# Tuning a minibinder against a Blastococcus RimI-like enzyme

The target is the ribosomal protein S18 acetylase RimI-like enzyme from Blastococcus.

Target sequence: MISPRPARGPDAGVLHALREQRARWMTDAGIRQWRPGEVGVGEVEAQVAAGEWHVLEAGDRLVAGLRLLWSDAVVWGDVPGDAAYVHGLVVDPAHAGAGIGAALLAWAAATAAGAGRSRLRLDCVESNPRLRRYYRDRGFTEVGRRVFDSGWDPVVLLEKGLGKGAAAS

Starting binder: MEEEKREFVEKIKRLYGYHLSRFMSPEELQEYAERVWEKFVELGLPLEERSRFIRREVEKFLKKKYGEKGNAVLFN

Modelled complex:
């Protein structure tokens, strides 16, 4: 079973670089999701300090990471506290196709269920049909759409039921 | 009243304090939340709309701080 470790302060620079690499790749591929320079290293440092990031190493190299949050009111609003939220899932392109993303999502689901949560949630830009399909293939259901008055790109809201401990909804 | 204000202010801190604290001291966060309450009362909105109103106000604040990169920082 793939089991990422909590990120530590020294990981922030490497995580930031990995995320910037993926943002550049997405931009070069015409994928409208992440853009270079949108997230500063200071933001990643704060996220690590808050305990959000979990990282996977291959040898001495950091090859993937994700953030696991326990609330996400900016996107999901004031909703019951029975979910966990995934953000920032990033995999080194050199390890793409090895199932690391799916394994990290499975780890996040197991961790959320172990903490008594009945749902795992995430979002992705509405205009990225490949990513929407990716999540659907991994058991997520599109349960909503969020349009922002701010003009940020609309996102679809996705949710996966976690069986044991499921709240009556 | 004072109880409704306190609950409103605490809701902002509970739901959004993580993100807002990137830009505000605890004292500034208290002041911000009180200003949001004052605007809510001034507009005459019913209490059942407080969560929607708070979310919109916080989104405006975060939009000013993050601009176009809000998608990348806040939710993806």
């Amino acid at each position: 079973m793939i089991s990422p470790r909590p990120a530590r302060g020294p990981d922030a620079g490497v995580l930031h670089a990995l995320r910037e690499q993926r943002a550049r790749w997405m931009t070069d591929a015409g994928i409208r999701q992440w853009r270079p320079g949108e997230v500063g290293v200071g933001e990643v440092e704060a996220q690590v300090a808050a305990g959000e990031w979990h990282v996977l190493e291959a040898g001495d190299r950091l090859v993937a990471g994700l953030r696991l949050l326990w609330s996400d009111a900016v996107v999901w609003g004031d909703v019951p506290g029975d979910a966990a939220y995934v953000h920032g899932l990033v995999v080194d392109p050199a390890h793409a196709g090895a199932g690391i993303g799916a394994a990290l999502l499975a780890w996040a689901a197991a961790t959320a269920a172990g903490a008594g949560r009945s749902r795992l949630r995430l979002d992705c830009v509405e205009s990225n049909p490949r990513l929407r399909r990716y999540y659907r293939d991994r058991g997520f259901t599109e349960v909503g759409r969020r349009v922002f008055d701010s003009g940020w790109d609309p996102v679809v809201l996705l949710e996966k039921g976690l069986g044991k401990g499921a709240a009556a909804s | 009243m004072e109880e409704e204000k306190r609950e409103f202010v605490e809701k902002i801190k509970r739901l959004y304090g993580y993100h807002l604290s990137r830009f505000m001291s605890p004292e500034e966060l208290q002041e911000y939340a009180e200003r949001v309450w004052e605007k809510f009362v001034e507009l005459g909105l019913p209490l059942e709309e407080r969560s929607r109103f708070i979310r919109r106000e916080v989104e405006k604040f975060l939009k000013k701080k993050y601009g176009e990169k809000g998608n990348a920082v806040l939710f993806n």

All structures and binding changes here are computed predictions, unconfirmed by measurement.

## Helix 1 and the C-terminal region

Problem: Does Y16T+E68Q tend to improve or spoil binding relative to the template, our best design so far?

Solution: It is predicted to spoil it badly, with no reliable pose. Binder Y16 packs against target A73 and V74, which threonine may be too short to reach. Binder E68 only grazes target W152.

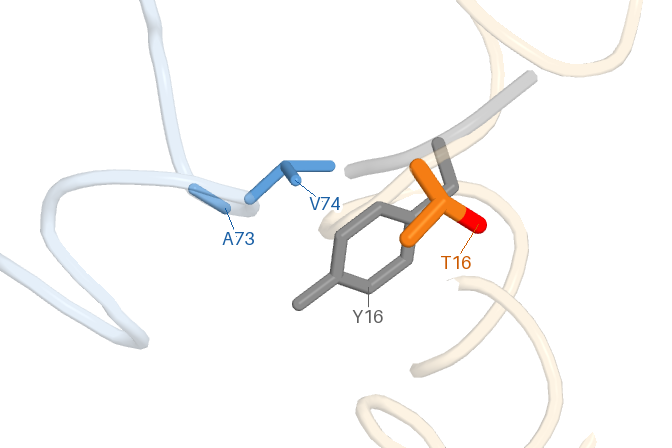
Y16T near target A73 and V74, with old side chains gray, new ones orange and target residues blue. In every panel, a dashed line is a polar contact in that particular model; some don't hold up in repeat predictions, and the text doesn't count them.

Problem: Consider R55Q+F75A. Does it raise, lower or preserve binding?

Solution: It lowers predicted binding sharply, leaving the pose uncertain. Alanine probably cannot fill the space binder F75 occupies among target V75, F148, W152 and V155. Removing binder R55's positive charge beside target R146 does not rescue the pair.

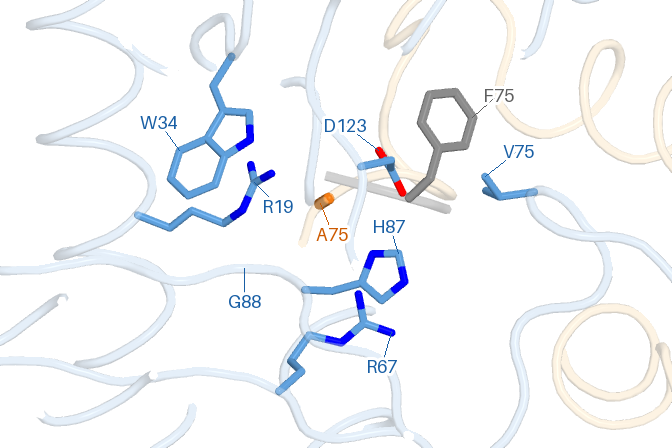
F75A, overlaid on the template pose, near target V75, H87 and D123.

Problem: Is S51T+N71E enhancing, neutral or detrimental for affinity?

Solution: Detrimental, the prediction says, with no dependable pose. Binder S51 hydrogen-bonds to target D78, and binder N71 to the backbone of target D153. Glutamate may be unwelcome beside that aspartate.

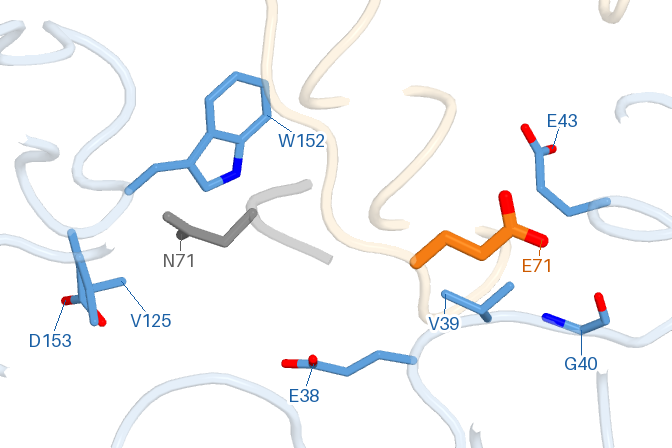
N71E, overlaid on the template pose, near target E38, W152 and D153.

Problem: Would L74V+F75Y improve or spoil binding?

Solution: It is expected to spoil it, and the binder's placement is unclear. Binder L74 and F75 both rest on target W152. Valine shortens one contact, while tyrosine may push a hydroxyl into greasy surroundings.

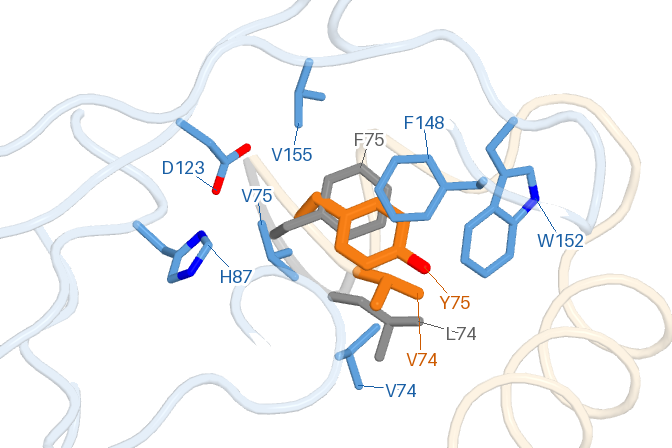
L74V+F75Y near target F148, W152 and V155.

Problem: Consider R14Y+K63R. Does binding rise, fall or hold?

Solution: Predicted binding falls steeply, without a trustworthy pose. Binder R14 hardly meets target D78, but binder K63 hydrogen-bonds to target S150's backbone and lies against W152. Arginine keeps the charge, though perhaps not the fit.

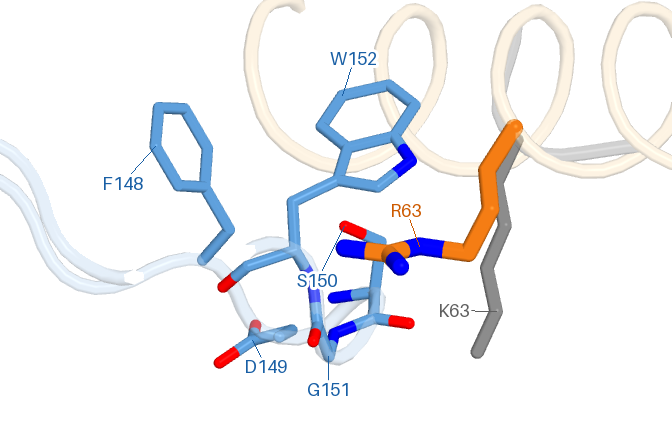
K63R, overlaid on the template pose, near target S150 and W152.

Problem: How would you classify G70Y+F75M: enhancing, neutral or detrimental?

Solution: Detrimental in the model, which settles on no pose. Binder G70 skims target W152, so tyrosine might crowd that spot. Methionine keeps binder position 75 hydrophobic, and the two effects cannot be separated here.

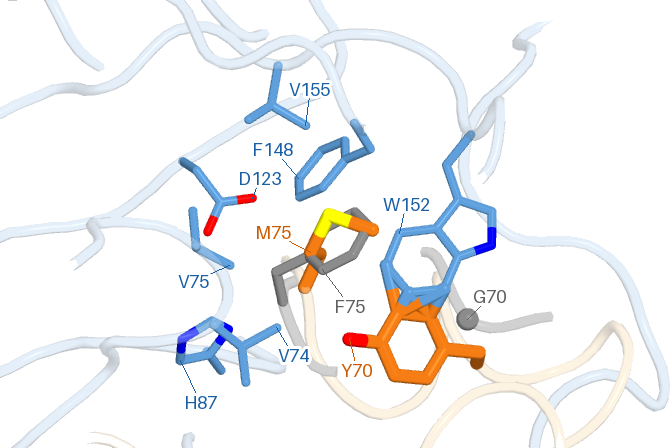
G70Y+F75M with target V75, F148 and W152.

## Contacts around target E43 and S150

Problem: Does R22H+K63M tend to improve or spoil binding?

Solution: It is predicted to spoil it, with the pose unresolved. Binder R22 forms a salt bridge with target E43, which the shorter, mostly neutral histidine would struggle to match. Methionine cannot donate binder K63's hydrogen bond to target S150.

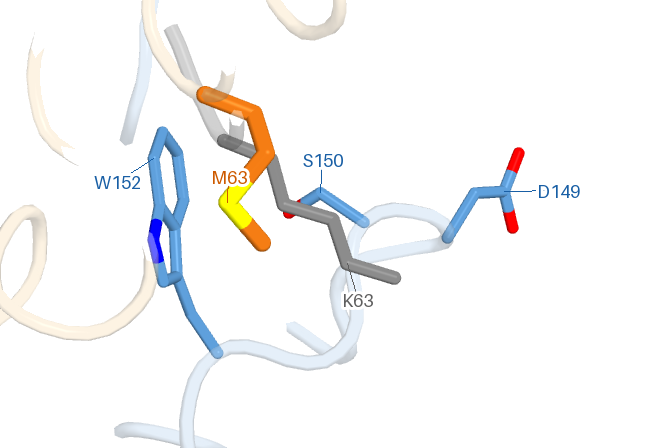
K63M near target D149, S150 and W152.

Problem: Consider Y18V+R22F. Does it raise, lower or preserve binding?

Solution: It greatly lowers computed binding, and no clear pose emerges. Binder Y18 hydrogen-bonds to target E52, and binder R22 pairs with target E43. Neither hydrophobic replacement can serve an acidic partner that way.

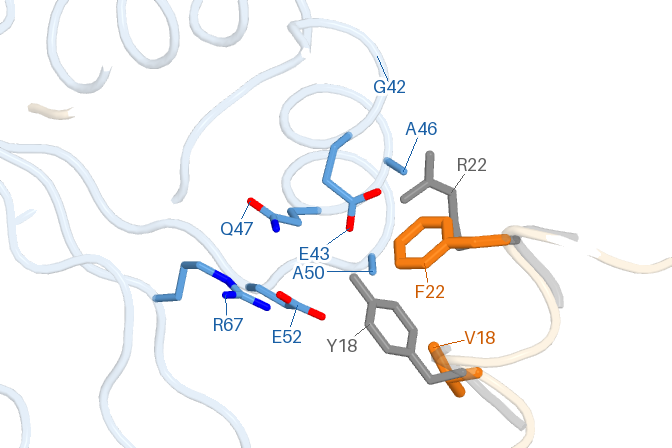
Y18V+R22F, overlaid on the template pose, near target E43, A50 and E52.

Problem: Is H19I+K69R enhancing, neutral or detrimental?

Solution: Strongly enhancing, by prediction, and this becomes the template. Binder K69 merely leans on target E38, whereas R69 also hydrogen-bonds to its backbone and forms a salt bridge with target E43. Arginine's broad, charged tip plausibly allows both.

Binder I19, like the histidine, only brushes target V74. Meanwhile, binder Y18 moves toward target S71, D72 and A73, and binder R22 trades target E43 for E52. Neither mutation can claim the gain alone.

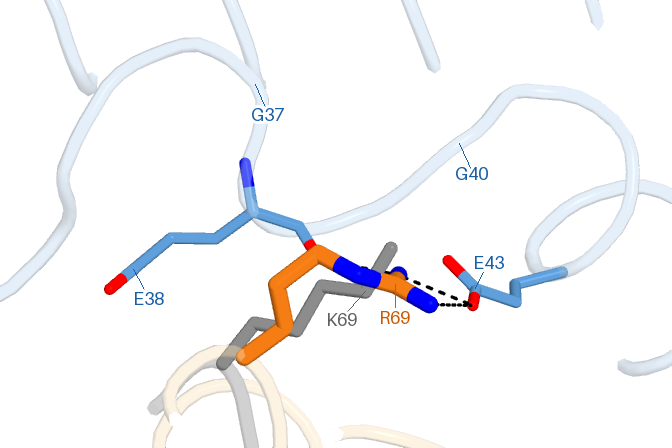
K69R near target E38 and E43.

Problem: Would E59W+K63Y improve or spoil binding?

Solution: It is expected to spoil it severely, with no credible pose. Binder E59 makes a salt bridge with target R146 and hydrogen bonds with D149 and S150, and binder K63 also holds target S150. Two bulky rings probably disrupt this polar network.

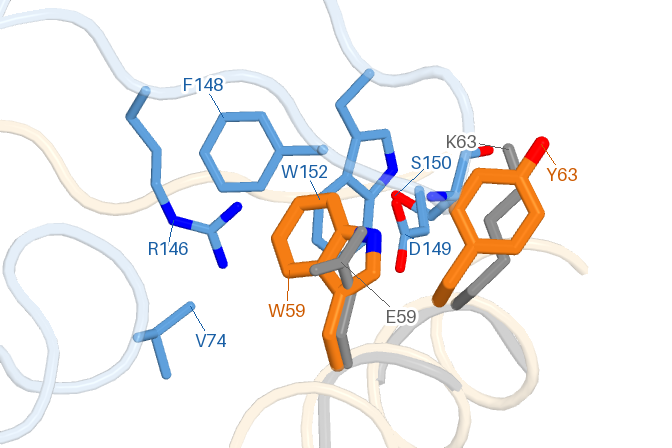
E59W+K63Y, overlaid on the template pose, near target R146, S150 and W152.

Problem: Consider R55A+R69K. Does binding rise, fall or hold?

Solution: Modelled binding falls a long way. Back as lysine, binder position 69 still touches target E38 but loses the hydrogen bond and the E43 salt bridge. Binder A55 gives up arginine's packing on target G77 and R146 and its bond to target V75's backbone. Both losses may matter.

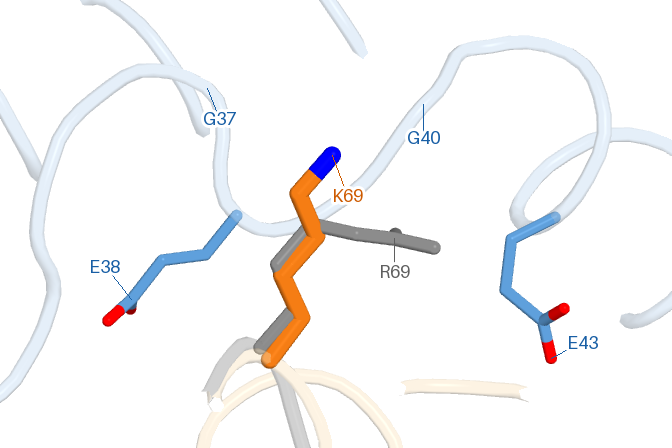
R69K near target E38 and E43.

## The binder's flanks: helices 1 and 4

Problem: Classify Y18I+G70Q: enhancing, neutral or detrimental?

Solution: Highly detrimental to predicted affinity. Binder Y18 packs on target L69, S71 and D72 and hydrogen-bonds to the backbone of target A73 and V74, while isoleucine just grazes target E52. Binder Q70 gains bonds to target E38 and D153, but binder E59 and N71 slip off target W152. The gains apparently cannot cover the losses.

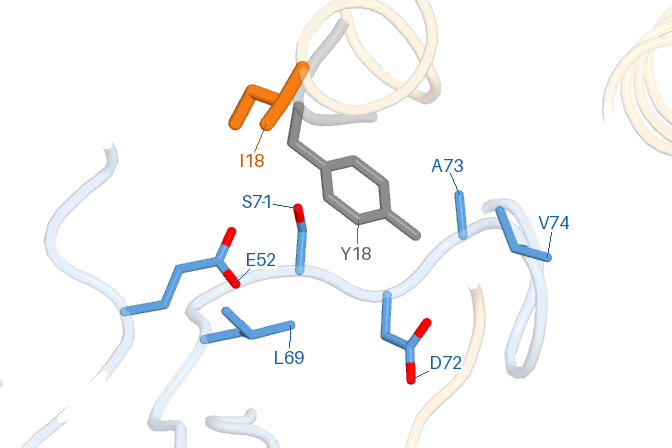
Y18I near target S71, D72, A73 and V74.

Problem: Does E68Y+L74N tend to improve or spoil binding?

Solution: It spoils predicted binding badly, and the pose shifts. Binder position 74 leaves target W152 for H87, perhaps because polar asparagine suits the aromatic surface less than leucine does. Binder Y68 finds no lasting partner, and binder E59 loses target S150.

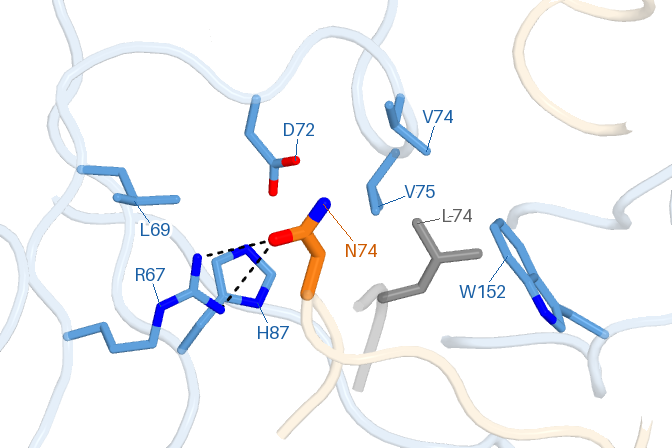
L74N near target H87 and W152.

Problem: Consider Y18H+R22E. Does it raise, lower or preserve binding?

Solution: It lowers computed binding sharply. Binder H18 scarcely reaches target S71 and loses tyrosine's backbone bonds. Binder E22 forfeits the salt bridge with target E52, and its negative charge probably suits this patch poorly.

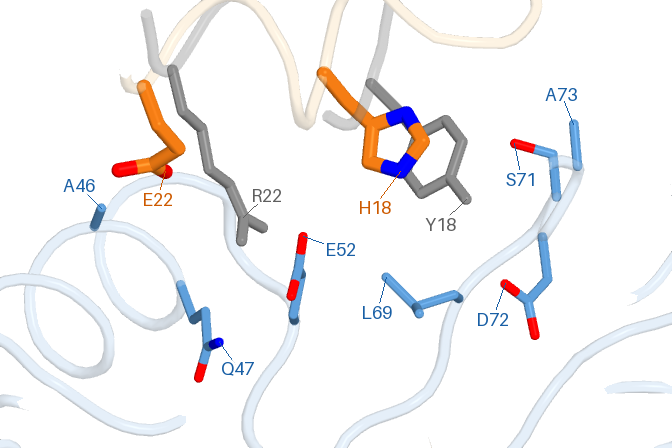
Y18H+R22E near target E52, S71 and A73.

Problem: Is K11Y+R69E enhancing, neutral or detrimental?

Solution: Very detrimental in the model. Binder E69 replaces arginine's bonds to target E38 and E43 with a like charge beside E38, a likely repulsion. Binder Y11 still hydrogen-bonds to target D78, but without lysine's salt bridge.

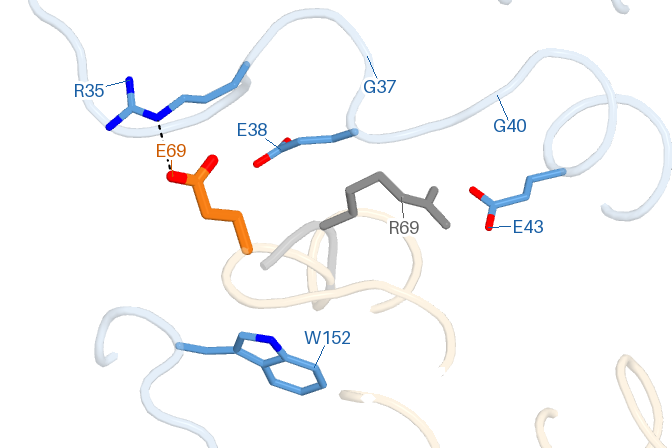
R69E near target E38 and E43.

Problem: Would A72L+L74W improve or spoil binding?

Solution: It is predicted to spoil it. Binder position 72 moves from target E38 to R19, Q33 and V125. Binder W74 gives up leucine's packing on target W152, and its backbone bonds to target R67. The extra bulk seems to unseat other contacts, as binder E59 loses target S150.

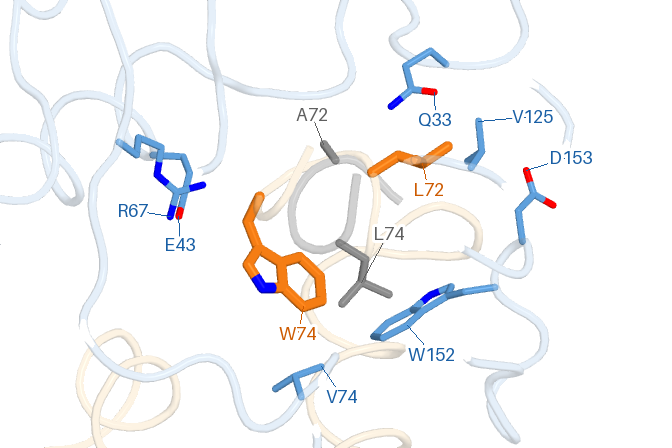
A72L+L74W, with the old binder overlaid on the new pose, near target R67, V125 and W152.

## Packing along the target's helix and loops

Problem: Consider L15I+R55A. Does binding rise, fall or hold?

Solution: Predicted binding falls. Binder I15 keeps target D78 but loses leucine's contact with target A73, possibly because it branches nearer the backbone. Binder A55 again has no stable partner, and binder S51 and R69 lose their bonds to target D78 and E43, respectively.

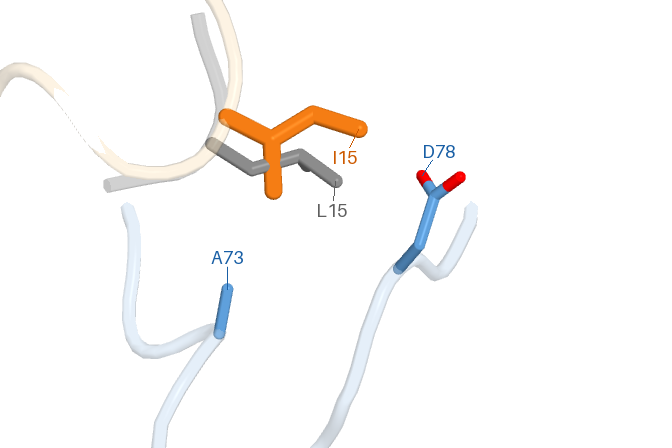
L15I near target A73 and D78.

Problem: Classify E68D+F75M: enhancing, neutral or detrimental?

Solution: Strongly enhancing, by prediction, so both mutations join the template. Binder F75 now packs only on target V155, whereas flexible methionine settles against target F148 and W152. Binder D68 stays peripheral, and binder R22 gains contact with target Q47.

F75M fared worse in the sixth step, so its partner mutation or the changed template probably matters. Its own contribution remains unisolated.

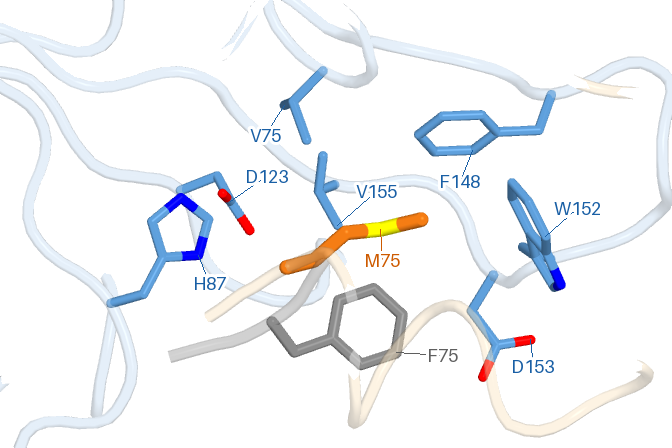
F75M near target F148, W152 and V155.

## What this target wants

The best design carries H19I+E68D+K69R+F75M. It is predicted to bind far better than the starting binder, with a confidently modelled interface.

Final binder: MEEEKREFVEKIKRLYGYILSRFMSPEELQEYAERVWEKFVELGLPLEERSRFIRREVEKFLKKKYGDRGNAVLMN

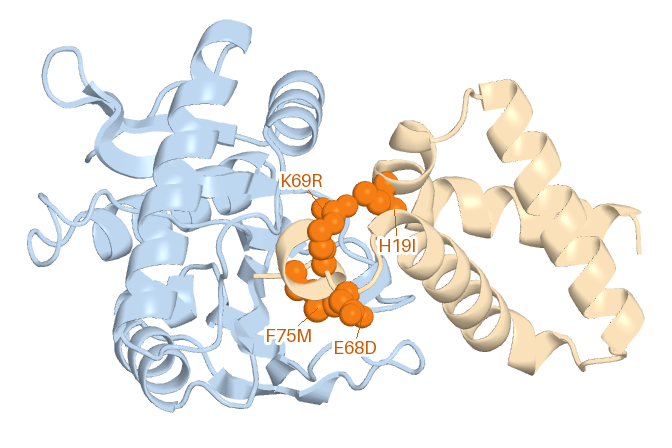
The final complex, with the target pale blue, the binder pale orange and mutated side chains as orange spheres.

Because mutations came in pairs, preferences at single positions are inferences. The predictions favor positive side chains facing the target's acids: binder K11 at D78, R22 at E43 and E52, and R69 at E38.

They favor hydrophobic packing too, with binder L15 and Y16 on target A73, and binder L74 and M75 on target W152. Binder Y18 supplies both a ring and hydrogen bonds to the target backbone. Binder E59 and K63 make the polar links to target S150, with E59 also pairing with target R146. Binder R55 appears worth keeping despite the like charge nearby.

The predictions disfavor acids at binder positions 22, 69 and 71, smaller side chains at 16, 18 and 55, and added bulk at 59, 63, 70, 72 and 74. New contacts seem to help little when they displace the existing ones around target S150 and W152.